# Designing a minibinder against an archaeal pterin dehydratase

A tryptophan in a loop marks one end of this site on the putative pterin-4-alpha-carbinolamine dehydratase from a Thorarchaeota archaeon. Beside it lie a β-strand and a helix bearing both hydrophobic and charged side chains.

Target sequence: MNKAKDMLGEVEGWELHEEDEPHIEKEFKFDDFAEAMKFVNKVADLAEEEGHHPDICIHWNEVELTLWTHAIGGLHKNDFIVAAKIDEIDI

Starting 88-residue minibinder: DNNSPALRKAKESGYIHLVFQAVDGLPRFNILDKGEIVFVADLTIKQWKALPKLLETISSKEEWEKAMEEFAKMSPEEFKKFLDKLIQ

Structure prediction before any mutation:
């Protein structure tokens, strides 16, 4: 059984991409940039606490978070742990 | 590092993106325009957290895009000095 697919079932709305450095992604949309940045700052605080940072892509009111582990060129359980904690952030 | 999936995805886009990468535990701030990296600065965590204050007066997508273009004209050192003033 694929462990990444099992761990993906423990998070909500994340998409698994297996090609070119396996990673998971989730998109978030907000009313404007100010709301998007409030979320991004909460993600940043969480990432500092966990010692693991997503890539954060921002276009005005749209945020896409990408989690992967650079050191192994793919997915590690820590990616899913952080994703689950991100899911707990009140938007 | 150009190997990031998020950075590759942003390079395929036809509009401006901010992409933050974690490089050795520090946020690398990238501005991409029309699929090209036009600005890179390695920020401290404090500088990263100051970014919302720098941009808080922006009220439209057009103003946001123009601000990104103006930041891309700065040196990384000038940009970080702006952020440092907000950390106070």
């Amino acid at each position: 059984m694929n462990k990444a697919k099992d761990m993906l079932g423990e998070v909500e709305g994340w998409e698994l991409h297996e090609e070119d450095e396996p990673h998971i992604e989730k998109e978030f949309k907000f009313d404007d940039f100010a709301e998007a940045m409030k979320f991004v700052n909460k993600v940043a605080d969480l990432a500092e606490e966990e010692g693991h940072h997503p890539d954060i892509c921002i276009h005005w009111n749209e945020v896409e978070l990408t989690l992967w582990t650079h050191a192994i060129g793919g997915l590690h359980k820590n990616d899913f742990i952080v994703a689950a904690k991100i899911d707990e952030i009140d938007i | 590092d150009n190997n990031s999936p998020a950075l590759r995805k942003a390079k395929e886009s036809g509009y401006i993106h901010l992409v933050f990468q974690a490089v050795d535990g520090l946020p690398r701030f990238n501005i991409l325009d029309k699929g090209e990296i036009v600005f890179v600065a390695d920020l401290t965590i404090k500088q990263w957290k100051a970014l919302p204050k720098l941009l808080e007066t922006i009220s439209s997508k057009e103003e946001w895009e123009k601000a990104m273009e103006e930041f891309a004209k700065m040196s990384p050192e000038e940009f970080k000095k702006f952020l440092d003033k907000l950390i106070q």

All structures and binding outcomes here were computed, not measured. Each variant was built on and compared with the incumbent, the best design so far. Residues belong to the binder unless labelled as the target's.

## Variant 1

For this binder, Asn3→Tyr + Trp48→Val was predicted to be binding-neutral. In helix 2, the small valine gave up tryptophan's packing against target Ala44 and Ile56, while Tyr3 settled against target Glu21. That gain, with new packing by Lys49 and Leu51, may have compensated. The starting design stayed.

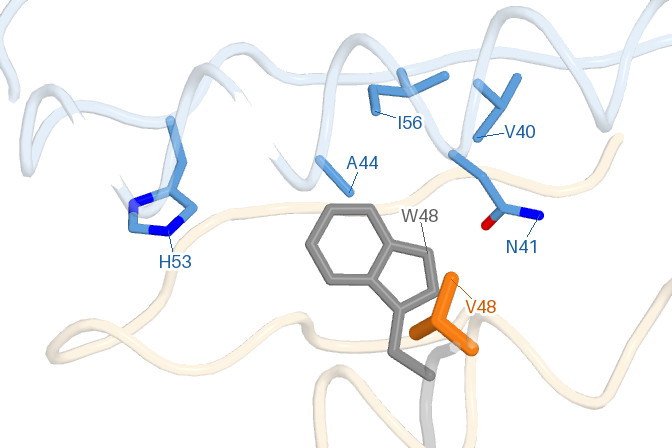
Trp48→Val near target Ala44 and Ile56, with the old side chain gray, the new one orange and target residues blue. These views use one predicted model apiece and draw its polar contacts as dashes; the text follows the consensus of the predictions, so the two can differ.

## Variant 2

With Tyr15→Gln + Val19→Ala, predicted affinity rose. Gln15 still rested on target His59, while Ala19 in strand 1 only grazed target Cys57. Nearby, Ile16 gained a backbone hydrogen bond to target His59, so the strand may have seated better. Both substitutions were carried forward.

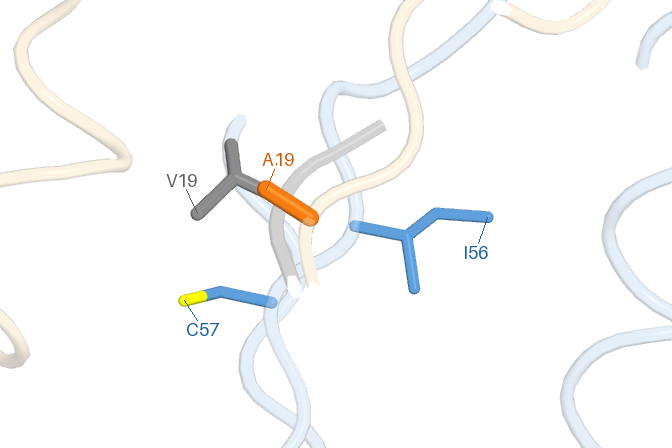
Val19→Ala beside target Ile56 and Cys57.

## Variant 3

On Leu18→Val + Phe20→Trp, the computed call was worse. Both strand 1 positions kept their backbone hydrogen bonds, but valine lost target Phe33, and tryptophan exchanged target Ile58 for target Ala44 and His53. Strand pairing apparently needed well-fitted side chains too.

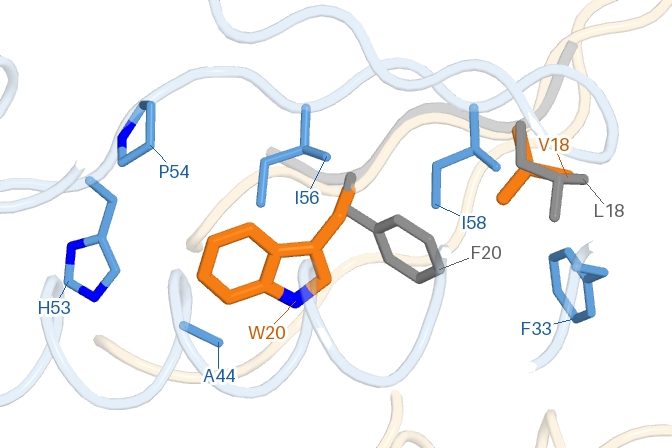
Leu18→Val + Phe20→Trp among target Phe33, Ala44, His53, Ile56 and Ile58.

## Variant 4

Next came Lys9→Glu + Phe20→Asp, which greatly diminished modelled binding. The binder could not be placed reliably, leaving its contacts unknown. Plausibly, aspartate put a charge against hydrophobic target Ile56 and Ile58, while glutamate faced the acidic patch that lysine had complemented.

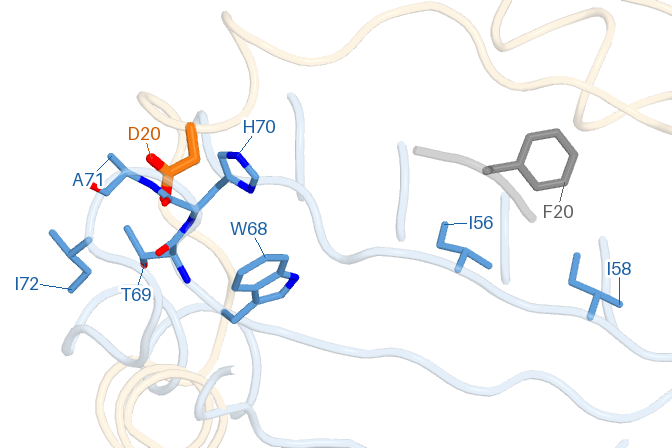
Phe20→Asp, overlaid on the incumbent's pose, with target Ile56, Ile58 and Trp68.

## Variant 5

For predicted binding, Gln15→Gly + Ala19→Val + Pro52→Leu + Trp64→His was strongly beneficial. In helix 2, proline had covered only target Met37; leucine also reached target Val40 and made a backbone hydrogen bond to target Asn41. The restored Val19 regained target Cys57, while Gly15 and His64 largely let go of target His59.

Leucine offers more hydrophobic surface and suits a helix better than proline, making it a likely contributor, though its effect was not isolated. All four substitutions entered the incumbent.

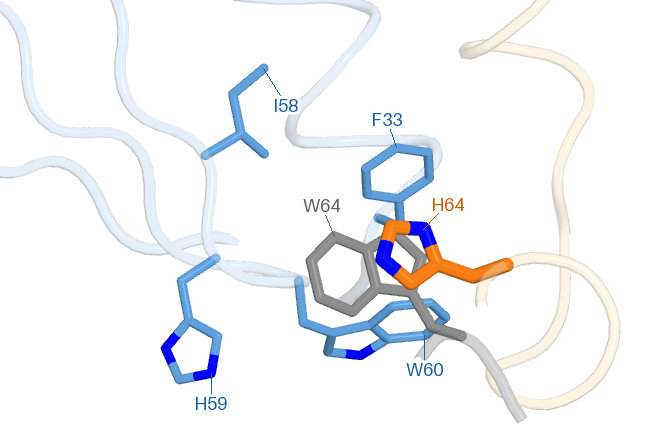
Trp64→His near target Phe33, His59 and Trp60.

## Variant 6

Lys9→Arg + Ile58→Met was predicted to hinder binding. Arginine kept helix 1's salt bridges to target Glu25 and Glu64 and added hydrogen bonds to target His23 and Thr66. Met58, in a loop, stayed on target Phe33, but Leu18 lost its hydrophobic packing, which perhaps outweighed the polar gains.

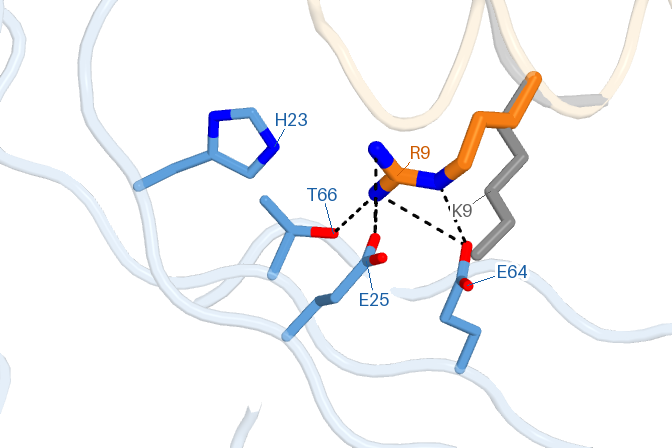
Lys9→Arg with target His23, Glu25, Glu64 and Thr66.

## Variant 7

When the binder carried Ile45→His + Lys49→Arg, its expected affinity held steady. His45 loosened helix 2's contact with target Glu48, whereas Arg49 preserved the salt bridge to target Asp45 and leaned on target Ala44. It looked like an even trade, and neither was kept.

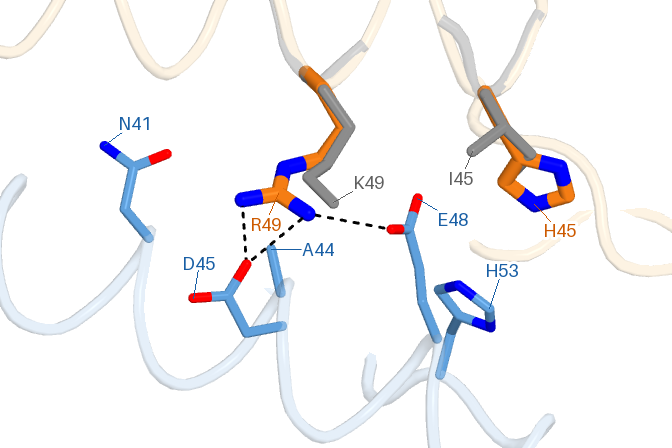
Ile45→His + Lys49→Arg facing target Ala44, Asp45 and Glu48.

## Variant 8

For Asp1→Asn + Phe20→Val + Ile58→Thr + Lys61→Leu, the prediction was far worse. Val20 retained the backbone pairing but no longer packed against target Ile56 and Ile58. Thr58 and Leu61 still met target Phe33 and Trp60 respectively, and residue 1 remained peripheral. Losing the phenyl ring seemed the likeliest cause, although Leu18 also slipped off target Phe33.

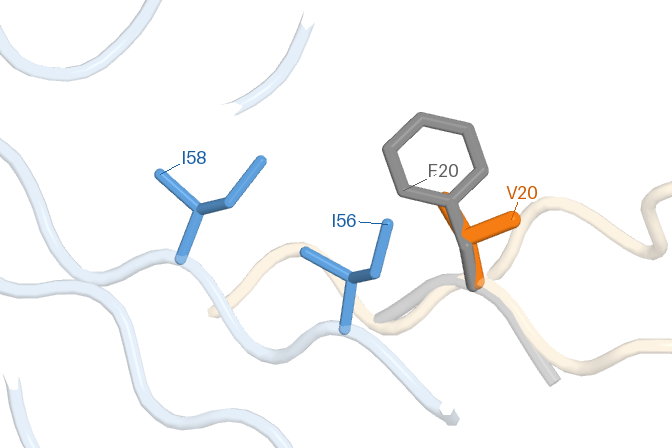
Phe20→Val beside target Ile56 and Ile58.

## Variant 9

Arg8→Lys + Lys85→Glu left modelled binding unaffected. Lysine reproduced arginine's salt bridge to target Asp20, and position 85 in helix 4 made no lasting target contact with either charge. The incumbent stayed.

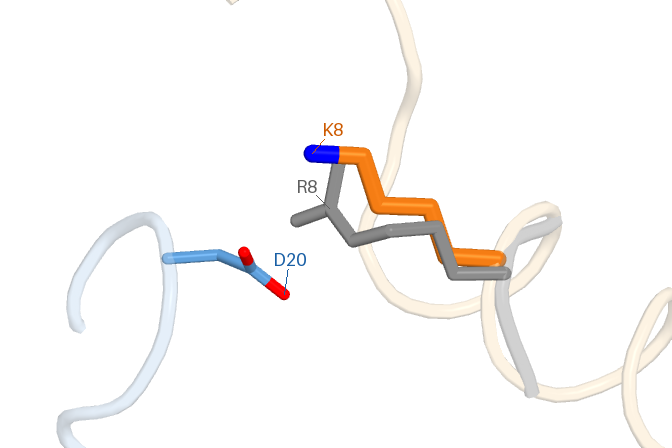
Arg8→Lys next to target Asp20.

## Variant 10

Leu18→Met + Ile45→Val was detrimental to computed binding. Met18 still lay against target Phe33 and Ile58, and Val45 against target Glu48. Apart from Leu52 losing target Met37, the contacts offered little explanation.

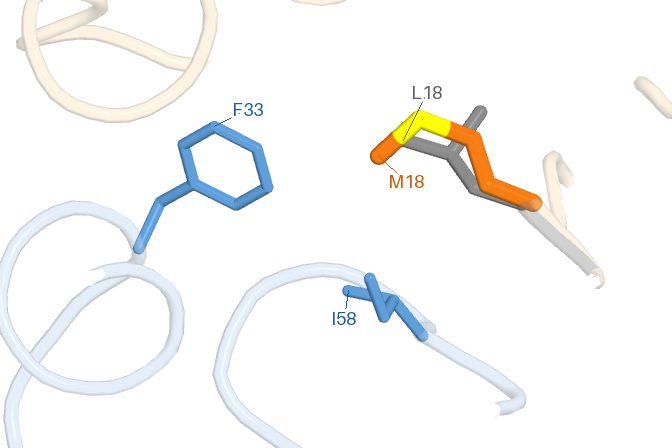
Leu18→Met with target Phe33 and Ile58.

## Variant 11

For this binder, Ala22→Lys + Pro27→Ile was predicted to help. Lys22 remained against target His53 but lost alanine's backbone hydrogen bond to target Asp55, and Ile27 merely brushed that histidine. The contacts did not explain the gain; possibly isoleucine suited strand 2 better than proline, which lacks a backbone NH. Both were carried forward.

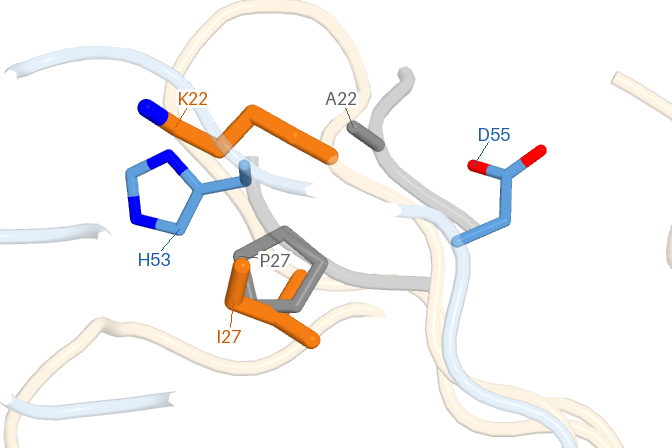
Ala22→Lys + Pro27→Ile near target His53 and Asp55.

## Variant 12

With Lys49→Asn + Leu52→Tyr, expected affinity fell. The uncharged asparagine forfeited the salt bridge to target Asp45, and tyrosine contacted target Lys38 instead of target Val40. Leu18 and Phe20 also lost some packing, suggesting that the disturbance spread from helix 2 to strand 1.

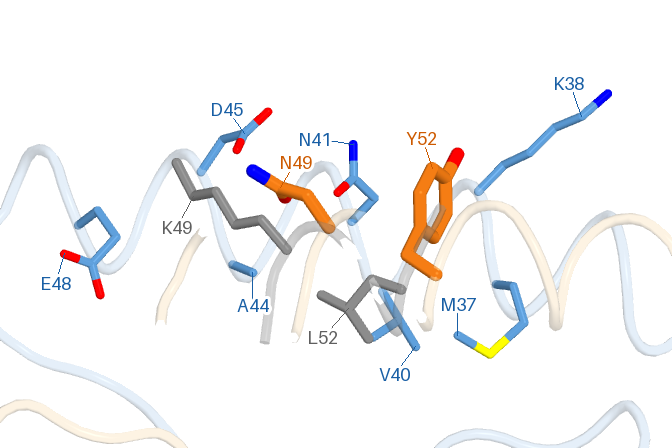
Lys49→Asn + Leu52→Tyr along target Met37, Lys38, Val40, Asn41 and Asp45.

## Variant 13

On Gly14→Asn + His17→Ala + Ile45→Glu + Ile58→Phe, the modelled verdict was worse. Asn14 had no stable contact, Ala17 scarcely reached target Cys57 and His59, and Glu45 brought a like charge close to target Glu48. Phe58 stayed on target Phe33 while Leu18 lost it. Repulsion and poorer packing could both have contributed.

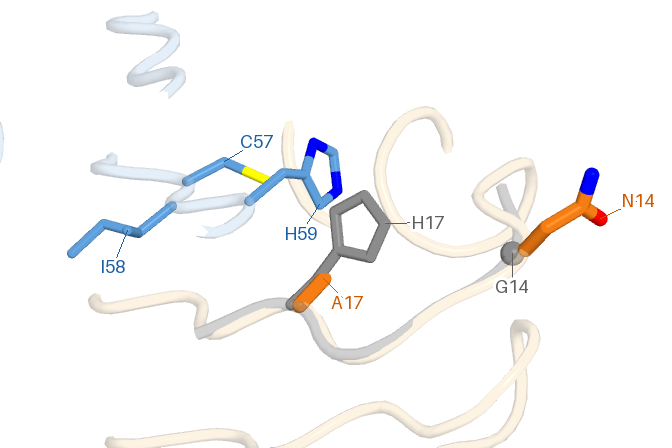
Gly14→Asn + His17→Ala near target Cys57, Ile58 and His59.

## Variant 14

Here the substitutions were Phe20→Met + Leu52→His + Leu55→Phe + His64→Phe, and predicted binding was diminished. Positions 20, 55 and 64 kept their partners. His52 hydrogen-bonded to the backbone of target Met37 but lost target Val40, hinting that a polar ring fitted this spot less well than leucine.

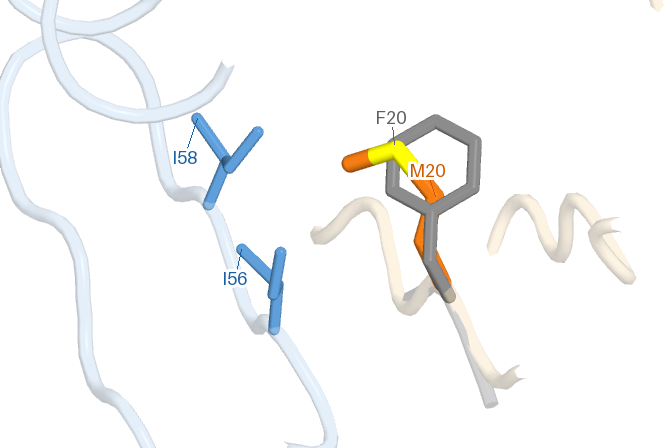
Phe20→Met beside target Ile56 and Ile58.

## Variant 15

For computed binding, Asp1→Glu + Arg8→Pro + Gly15→Asp + His64→Phe was neutral. Proline removed the salt bridge to target Asp20, which therefore seemed dispensable. In helix 3, Phe64 covered target Phe33 and Trp60 as histidine had, while positions 1 and 15 contributed little contact. None was kept.

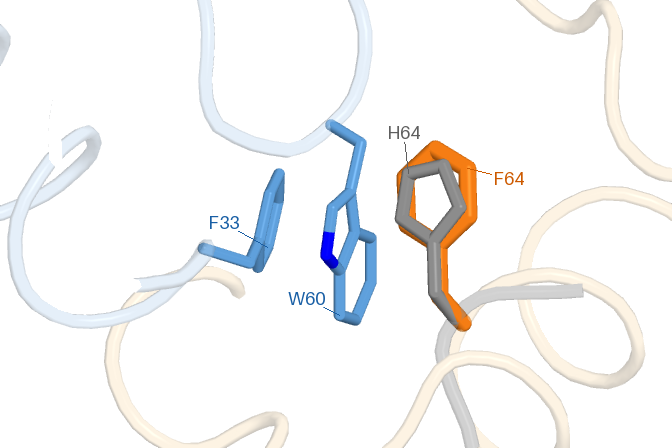
His64→Phe with target Phe33 and Trp60.

## Variant 16

Asp1→Leu + Ile16→Leu was predicted to make no difference to binding. Residue 1 still had no settled partner, and either isomer at position 16 only skimmed target Ile58 and His59. The incumbent remained.

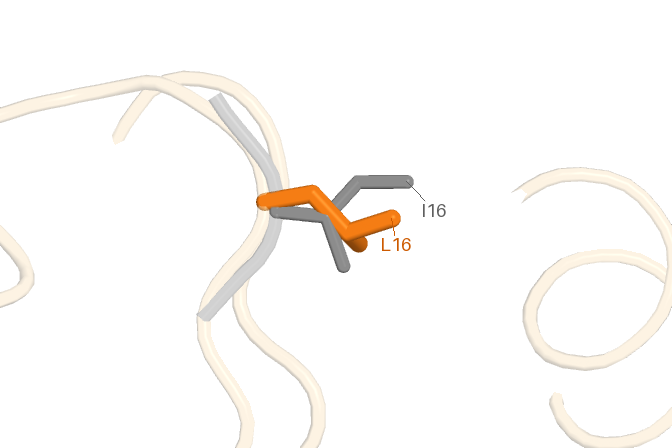
Ile16→Leu, with no target residue near enough to draw.

## Variant 17

When the binder carried Arg8→Leu + Lys9→Ala, modelled affinity held steady. Helix 1 lost its salt bridges to target Asp20, Glu25 and Glu64, while Pro5 picked up target Thr66. Such bridges often add little because water competes for the charges, which may have applied here. Neither substitution was retained.

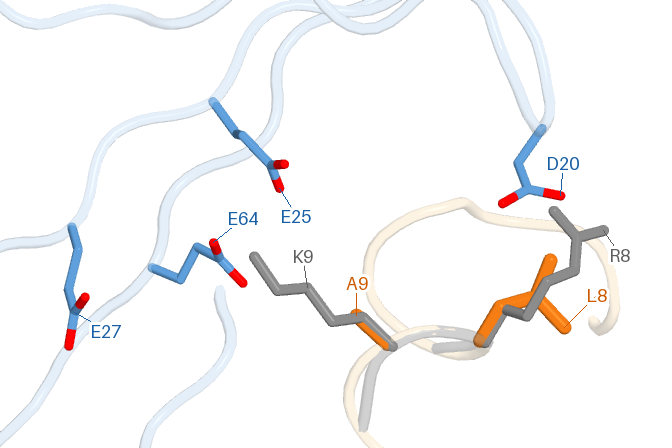
Arg8→Leu + Lys9→Ala opposite target Asp20, Glu25, Glu27 and Glu64.

## Variant 18

For Arg8→Lys + His17→Ala, the computed call was no difference. Lys8 kept the bridge to target Asp20, and Ala17 held target His59 while losing target Cys57. This suggested that His17→Ala alone did not account for variant 13. The incumbent stood.

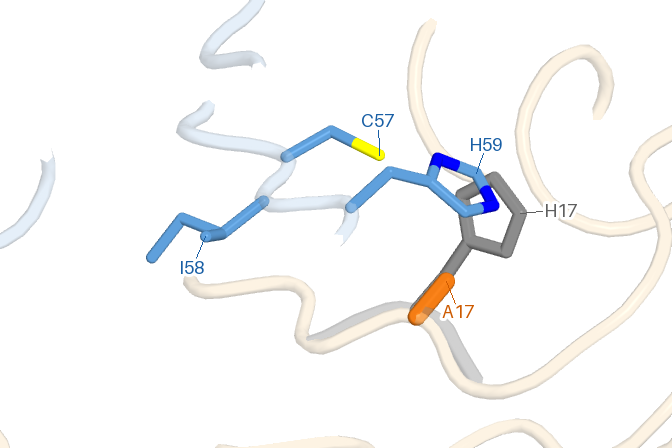
His17→Ala beside target Cys57, Ile58 and His59.

## What the predictions favored

The best design was variant 11, predicted to bind far better than the start. Its net changes were Tyr15→Gly + Ala22→Lys + Pro27→Ile + Pro52→Leu + Trp64→His.

Final sequence: DNNSPALRKAKESGGIHLVFQKVDGLIRFNILDKGEIVFVADLTIKQWKALLKLLETISSKEEHEKAMEEFAKMSPEEFKKFLDKLIQ

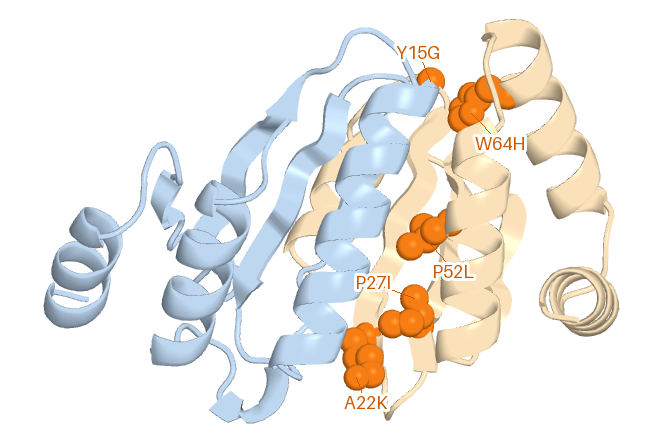
The final complex, with the target pale blue, the binder pale orange and side chains that differ from the start as orange spheres.

Because substitutions always came in groups, preferences at single positions remained inferences. The predictions favored a binder strand paired with the backbone of target Ile56 and Ile58, with Leu18 and Phe20 supplying closely fitted hydrophobic side chains. They also favored aliphatic Leu52 against target Met37, Val40 and Asn41. Leu55 and the binder's Ile58 covered target Phe33, and either histidine or phenylalanine served at position 64 beside target Trp60.

Charge appeared secondary: lysine or arginine at position 49 suited target Asp45, and helix 1's salt bridges could be spared. The predictions argued against placing acids beside the target's acids, and against replacing the binder's Leu18, Phe20, Leu52 or Ile58, since every variant that did so fared worse. The largest predicted losses accompanied a small or charged side chain at position 20.